Tuning a helical minibinder against a bacterial immunity protein domain

The starting design is a 74-residue minibinder that lays its first helix across several strands and loops of its target, a bacterial Immunity protein 40 domain-containing protein. Every structure and binding effect described here is predicted by computer, and none has been measured in a lab.

Target sequence: MSVEEDGAAFIDEDYVNIVPQDLLERGIRLREEYGIYDIAWKFDDVMEVLKITRGKGMIILGGDVYRLNGNEPIITYDNWYTEEEDDNAFELAIEYITKYRARNGDDFAYCPTICPGRVPK

Starting design: KELSEEEQIEMLLEMEKTKKFLFRVLNYLKAYVVHEAKGLSKEEIKKIFEELEEEIMKELDEKYEKIFAKYYNQ

Predicted starting complex, target first:
């Protein structure tokens, strides 16, 4: 795969070295449909991503919701964001995703926007 | 000027948040093009993506310059 097709320039190394390989492989890539170098996960998987990244002290800024038509992600334009950078931001993300699934069913995937935490350079 | 460890951490975090915000805007623009722009070929969509990426990277560079100035010019 070429460097451009690998997506390394836009995909943060955070996921490659942060979540287990099987979780990474279960992710729904947005590159082919949208040219987006990011990953969306179904409900159970995204909850695990949030647990892992929260446990590593990372920061969540929000996320985006995609409807799934088979394997095809379709943007809903539904999203959440927060300016809070601590555990409260993760609780807001969990609350949003849980309510979204309860209201709309299981045919969705969630693409969180996650940054590294405060780490000495 | 020499930045303290704390200042370096905060500057890098601000830069990373800015990047994530702008890439999120880029992602919405790309998704809009895919779903709302009728009649475009794959080549036309690819060219639009490249133009959007260039504009977002230009804006990111400008915001990085302002962040650097904030921390190094105080």
């Amino acid at each position: 795969m070429s460097v451009e097709e690998d997506g390394a320039a836009f995909i943060d190394e955070d996921y490659v070295n942060i979540v287990p390989q099987d979780l990474l492989e279960r992710g729904i890539r947005l590159r082919e449909e949208y040219g987006i170098y990011d990953i969306a996960w179904k409900f159970d998987d995204v909850m695990e991503v949030l647990k892992i990244t929260r446990g590593k002290g990372m920061i969540i800024l929000g996320g985006d919701v995609y409807r799934l038509n088979g394997n095809e992600p379709i943007i809903t334009y539904d999203n959440w964001y927060t300016e809070e950078e601590d555990d409260n931001a993760f609780e807001l993300a969990i609350e949003y995703i849980t309510k979204y699934r309860a209201r709309n069913g299981d045919d969705f995937a969630y693409c969180p926007t996650i940054c590294p935490g405060r780490v000495p350079k | 000027k020499e930045l303290s460890e704390e200042e370096q951490i905060e500057m890098l975090l601000e830069m990373e948040k800015t990047k994530k915000f702008l890439f999120r805007v880029l992602n919405y623009l790309k998704a809009y093009v895919v779903h709302e722009a009728k009649g475009l070929s794959k080549e036309e969509i690819k060219k639009i993506f490249e133009e959007l990426e260039e504009e977002i990277m230009k804006e990111l560079d400008e915001k990085y310059e302002k962040i650097f100035a904030k921390y190094y010019n105080q």

Early in that helix, the binder's Glu10 and Leu13 meet target Arg118. In the middle, binder Arg24 and Tyr28 converge on target Asp64. Farther along, binder Ala31, Val34 and His35 gather around target Tyr34, joined by Phe49 from the second helix. Each variant mutates the baseline, the best binder so far, and is compared with it.

1. Binder Phe23 rests against target Phe10, while binder Glu5 has no lasting partner. What does E5S/F23A do to predicted binding? Prediction: it weakens, and the binder can no longer be placed reliably. Losing the contact between the aromatic rings is a plausible cause, though the two mutations are not tested separately.

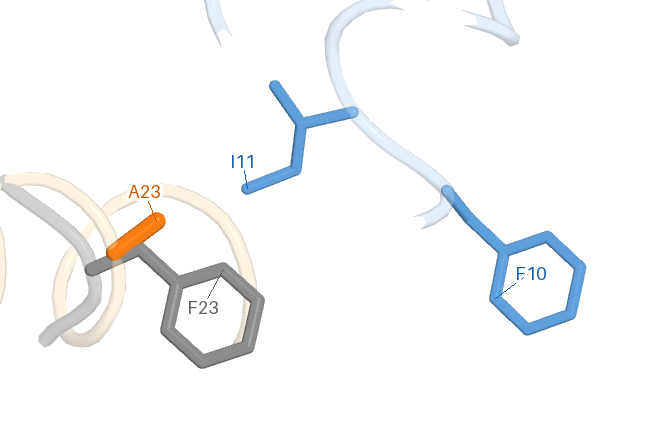
F23A beside target Phe10 and Ile11, with the old side chain in gray, the new one in orange and target residues in blue. Only one of the repeated predictions is pictured each time, with dashes for its possible hydrogen bonds; the text goes by what most predictions agree on, which may be fewer bonds.

2. Binder Glu10 forms a salt bridge with target Arg118. Binder Arg24 forms one with target Asp64 and hydrogen-bonds to the target backbone at Gly63 and Trp80. Is E10D/R24H bad news? Prediction: yes, binding suffers. No dependable binding arrangement emerges. Histidine, shorter and mostly neutral, probably cannot reproduce arginine's network, but either mutation could contribute.

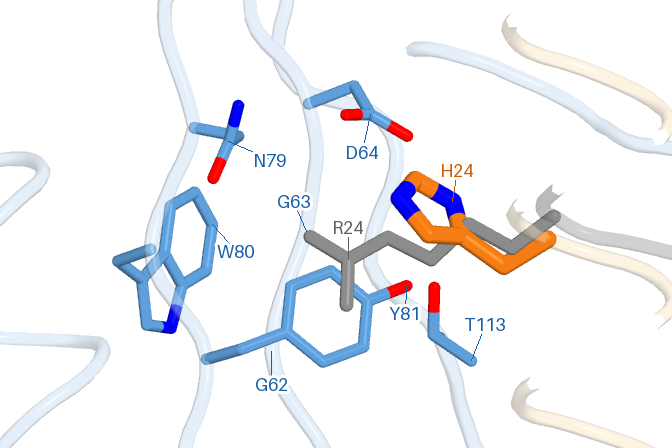
R24H near target Gly63, Asp64 and Trp80.

3. Binder Tyr28 hydrogen-bonds to target Asp64 and Asn79, while binder Glu53 makes no consistent contact. If we introduce Y28F/E53T, does predicted binding go down? Prediction: yes, it drops, leaving the binder's position uncertain. Phenylalanine lacks tyrosine's hydrogen-bonding hydroxyl, which may explain the loss, although E53T cannot be excluded.

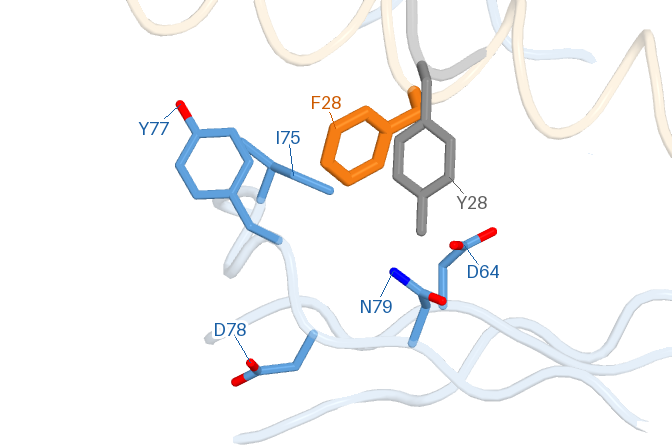
Y28F among target Asp64, Ile75, Tyr77 and Asn79.

4. Binder Lys19 sits on the first helix without a regular target partner. What follows from K19L? Prediction: binding becomes much weaker, with no trustworthy model of the complex. The mutation trades a charge for a hydrophobic side chain, but the contacts do not explain why that costs so much.

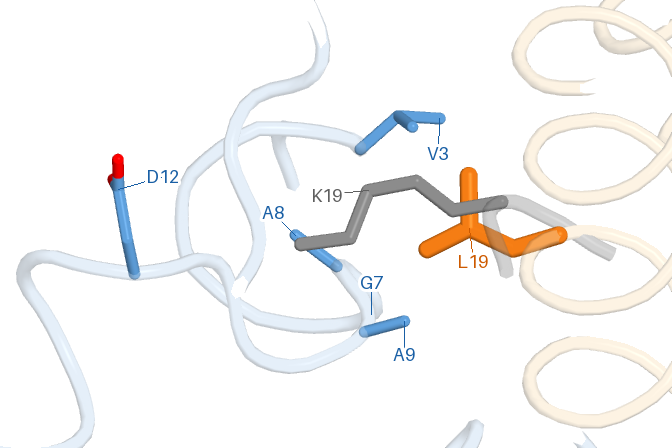
K19L with target Val3, Ala8, Ala9 and Asp12.

5. The baseline is still the starting design, whose Glu10 pairs with target Arg118 and whose Phe21 has no stable contact. Does E10D/F21L hurt? Prediction: no, binding improves, and both mutations enter the baseline. Binder Asp10 keeps the salt bridge, and Leu21 now nestles against target Leu61. That added hydrophobic contact is an appealing explanation, though neither mutation is tried alone.

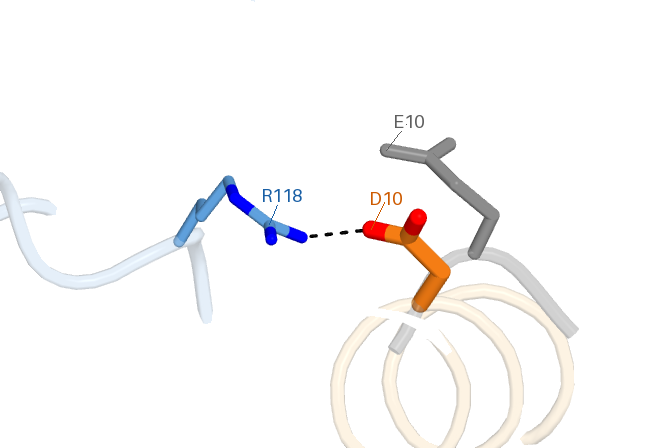
E10D beside target Arg118.

6. In this baseline, binder Tyr28 lies against target Asp64 and Asn79 and hydrogen-bonds to both. If we make Y28R, does predicted binding fall? Prediction: no, it rises sharply, and Y28R joins the baseline. Binder Arg28 forms a salt bridge with target Asp64, hydrogen-bonds to the backbone of target Thr76 and Tyr77, and still touches Asn79. A long, positive side chain with several hydrogen-bond donors seems well suited to this cluster of carboxylate and backbone oxygens. Binder Arg24 also gains a hydrogen bond to target Thr113.

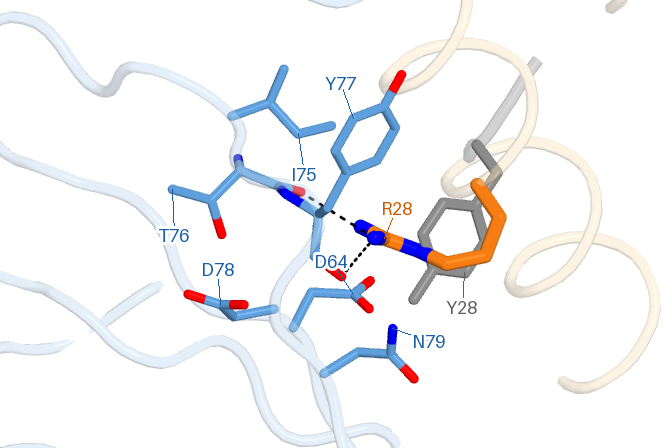
Y28R among target Asp64, Thr76, Tyr77 and Asn79.

7. Binder Asn27 leans on target Ile36. What consequence does N27D have? Prediction: binding becomes far weaker. Binder Asp27 still touches Ile36, but it brings a negative charge close to target Asp38. Since the side chain hardly changes shape, repulsion is the likely reason.

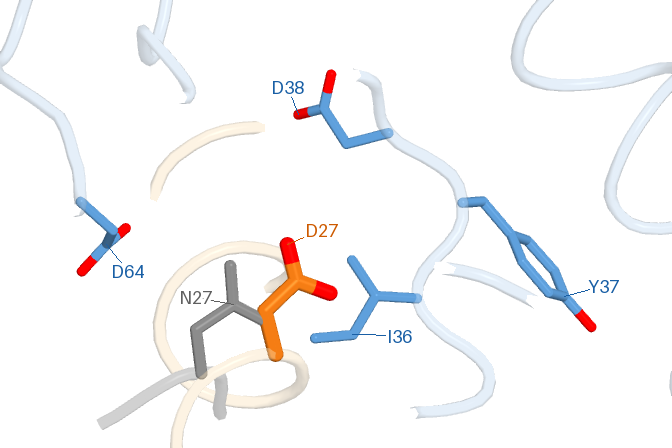
N27D near target Ile36, Asp38 and Asp64.

8. Binder Ala31 tucks against target Ile75 and Tyr77, and binder Lys46 hydrogen-bonds to the backbone of target Glu32. Does A31M/K46Y spell trouble? Prediction: yes, binding suffers badly. Met31 reaches target Tyr34, Ile36 and Ile75, and Tyr46 meets target Glu33 and Tyr34. However, the binder shifts, and its Lys30 loses contacts with target Tyr34 and Ile36. Extra bulk at either position may push the helix out of its seat.

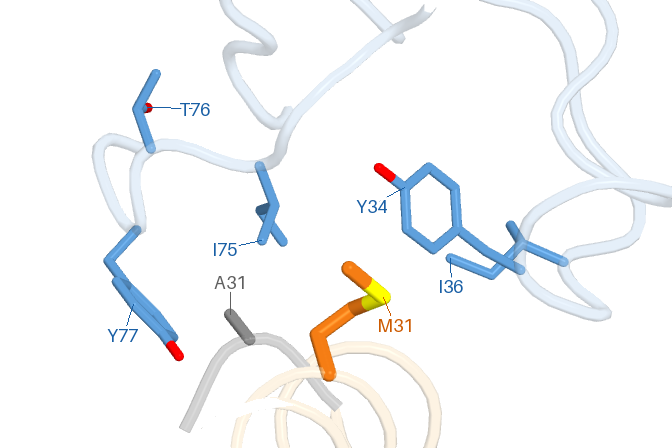
A31M among target Tyr34, Ile36, Ile75 and Tyr77.

9. Binder Arg24 bonds to target Asp64, Trp80 and Thr113, while binder Val34 touches target Tyr34 and Ile75. With R24Y/V34M, does predicted binding go down? Prediction: yes, steeply, and the binder finds no convincing position. Tyrosine cannot supply the salt bridge, a likely cost, and the larger Met34 may add to it.

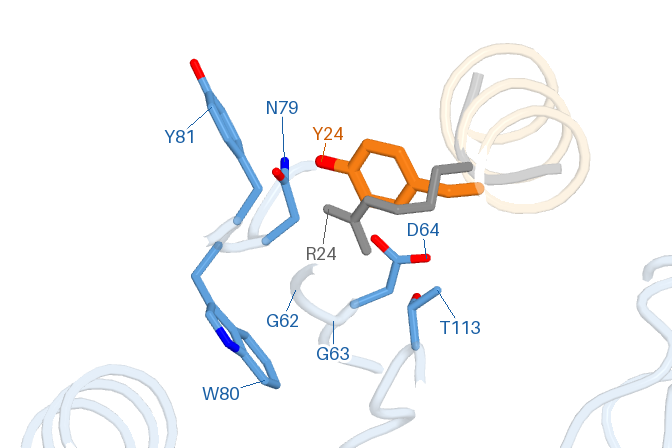
R24Y laid onto the earlier design's pose, near target Asp64, Trp80 and Thr113.

10. Binder Asn27 has target Ile36 as its packing partner. How does N27G affect things? Prediction: binding becomes much weaker. Gly27 only grazes Ile36, and binder Lys30 loses its own contact with that residue. Glycine probably leaves a gap, and its flexibility may also loosen the helix.

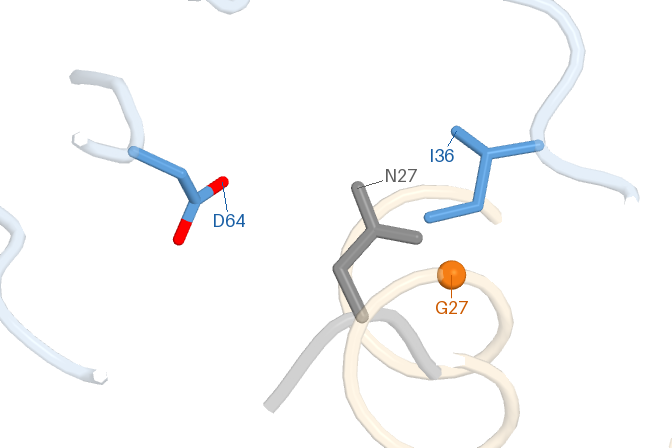
N27G with target Ile36 and Asp64.

11. Binder Glu36 hydrogen-bonds to target Tyr77. Is E36I bad news? Prediction: yes, binding suffers greatly. The new isoleucine finds no lasting partner, and neighboring binder His35 loses its hydrogen bond to the backbone of target Ile75. A nonpolar side chain cannot replace glutamate as an acceptor, so this stretch of helix may lose a tether.

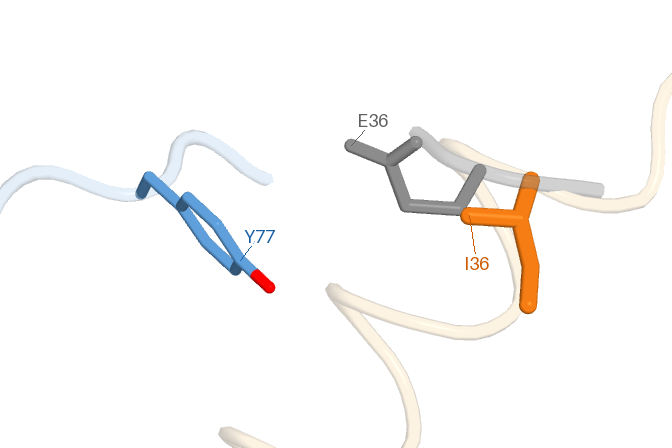
E36I beside target Tyr77.

12. Binder His35 bonds to the backbone of target Ile75 and rests on target Tyr77, while binder Glu53 just brushes target Tyr34 and Gly35. If we introduce H35R/E53H, does predicted binding decline? Prediction: yes, it falls a long way. Arg35 lies against target Tyr34 and Ile75 without the hydrogen bond or the Tyr77 contact, and His53 has no steady partner. The compact histidine ring may fit position 35 better, though the two effects cannot be separated.

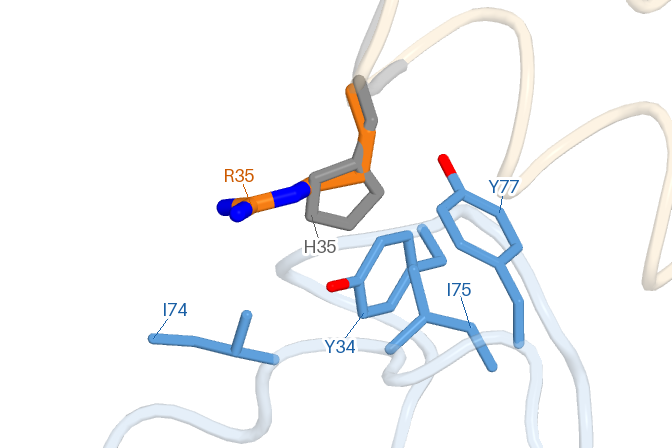
H35R near target Tyr34, Ile75 and Tyr77, with the old binder laid onto the new pose.

13. Binder Glu36 reaches the target through its hydrogen bond to Tyr77. What does E36V do? Prediction: binding becomes far weaker. Like isoleucine, valine makes no consistent contact, and binder His35 again loses its backbone bond. Both replacements are nonpolar and branch close to the backbone, which helices tend to dislike, so lost bonding and a less stable helix are both plausible causes.

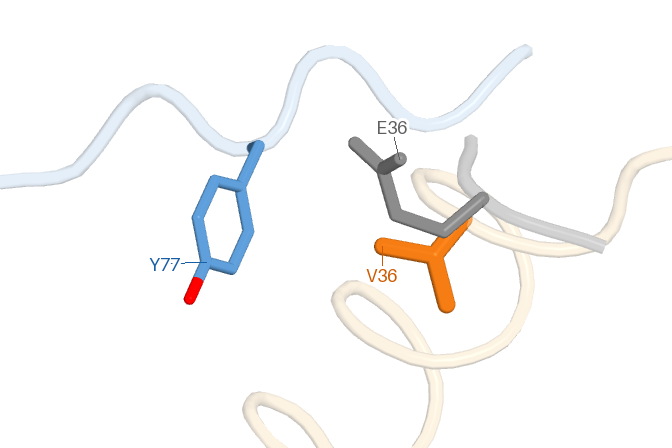
E36V beside target Tyr77.

14. Binder Tyr32 and His35 both press on target Tyr77, and His35 also bonds to target Ile75. Does Y32L/H35A do harm? Prediction: yes, binding suffers heavily. Leu32 keeps a contact with Tyr77, but Ala35 scarcely reaches either target residue. That suggests the missing histidine matters, although losing the aromatic ring at binder position 32 could count too.

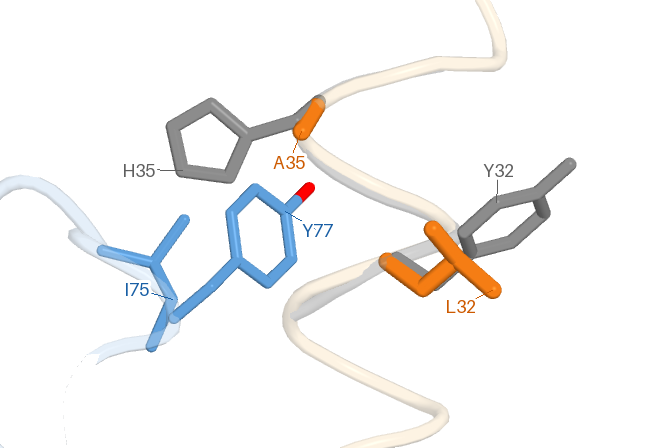
Y32L/H35A near target Ile75 and Tyr77, with the old binder laid onto the new pose.

15. Binder Lys20 touches target Thr113, and binder Arg28 bonds to target Asp64, Thr76 and Tyr77. Does K20R/R28Y lower predicted binding? Prediction: yes, it drops sharply. The binder shifts, and Arg20 gains a salt bridge to target Asp14, a backbone bond to target Ile114 and packing against target Ile11 and Cys115. Tyr28 returns to its earlier hydrogen bonds. Given variant 6, giving up Arg28 probably outweighs anything Arg20 offers.

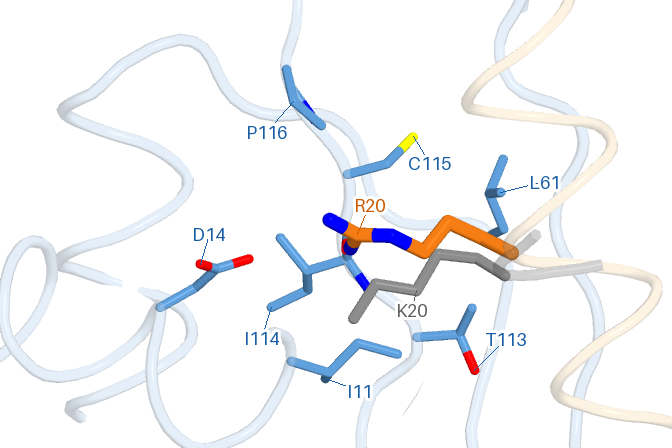
K20R among target Ile11, Asp14, Ile114 and Cys115.

16. Besides making its polar bonds, binder Arg24 lies across target Gly62 and Gly63. What is the effect of R24T on its own? Prediction: binding becomes much weaker, and no reliable arrangement remains. Short, neutral threonine presumably can neither cover that surface nor link target Asp64, Trp80 and Thr113.

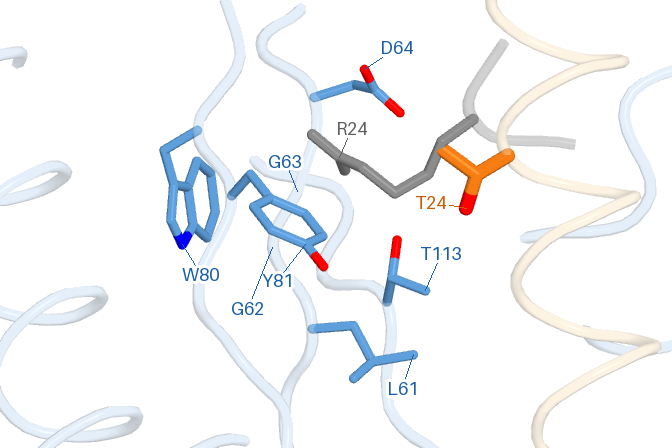
R24T near target Gly62, Gly63, Asp64, Trp80 and Thr113.

17. The methyl group of binder Ala31 sits against target Ile75 and Tyr77. Is A31G a setback? Prediction: yes, a large one for binding. Gly31 makes only faint contact with Ile75 and none with Tyr77. The methyl probably both fills a small space and steadies the helix.

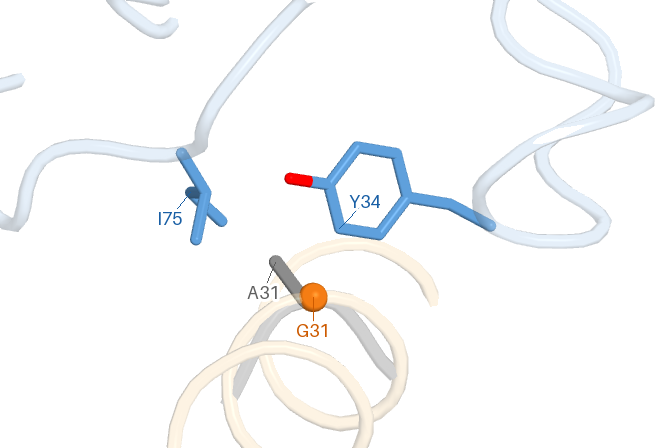
A31G near target Tyr34 and Ile75, with the old binder laid onto the new pose.

18. Binder Arg24 holds its network around target Asp64, and binder Lys46 bonds to the backbone of target Glu32. If we introduce R24L/K46E, does predicted binding go down? Prediction: yes, it drops. Leu24 keeps only a contact with target Thr113, Glu46 has no regular partner, and the binder shifts, its Arg28 picking up the backbone of target Gly63. Lost polar bonds at either site could be responsible. The contacts leave unclear why the drop is smaller than with R24T.

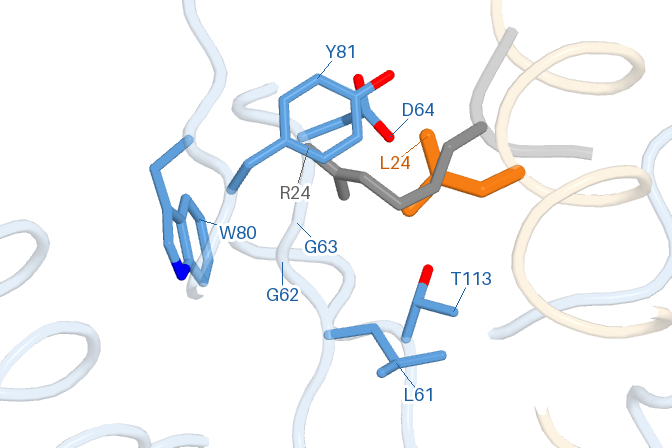
R24L near target Gly63, Asp64, Trp80 and Thr113.

The best design overall is variant 6, which carries E10D/F21L/Y28R and is predicted to bind far better than the start.

Final design: KELSEEEQIDMLLEMEKTKKLLFRVLNRLKAYVVHEAKGLSKEEIKKIFEELEEEIMKELDEKYEKIFAKYYNQ

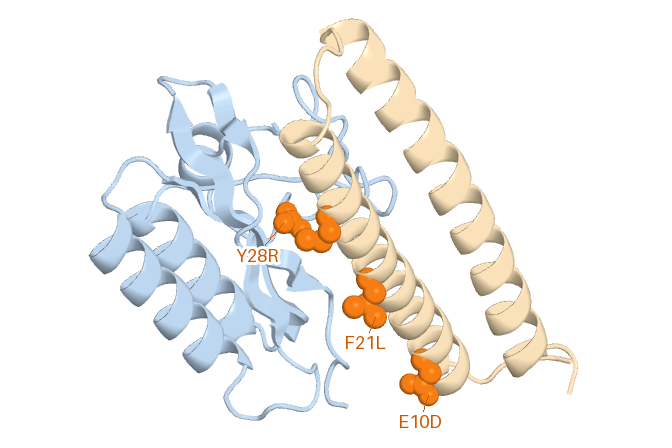
The whole final complex, with the target in pale blue, the binder in pale orange and the E10D/F21L/Y28R side chains as orange spheres.

So what does this target want? Above all, the predictions favor arginines at binder positions 24 and 28, one helical turn apart, each pairing with target Asp64 and hydrogen-bonding to nearby target backbone. Arginine outranks tyrosine at 28 by a wide margin, and every variant that replaces Arg24 fares worse.

Around that center, they favor a neutral Asn27 against target Ile36, a small Ala31 against target Ile75 and Tyr77, and a hydrogen-bonding Glu36 beside target Tyr77. Binder His35 also looks useful, as do Leu21 against target Leu61 and an acidic residue at 10 facing target Arg118, though that evidence comes from paired mutations.

The predictions argue against a negative charge at binder position 27, glycine at 27 or 31, branched nonpolar residues at 36, leucine in place of Lys19, and added bulk at 31 and 46 together. In these models, new contacts tend not to pay when they come at the expense of the helix's existing polar bonds.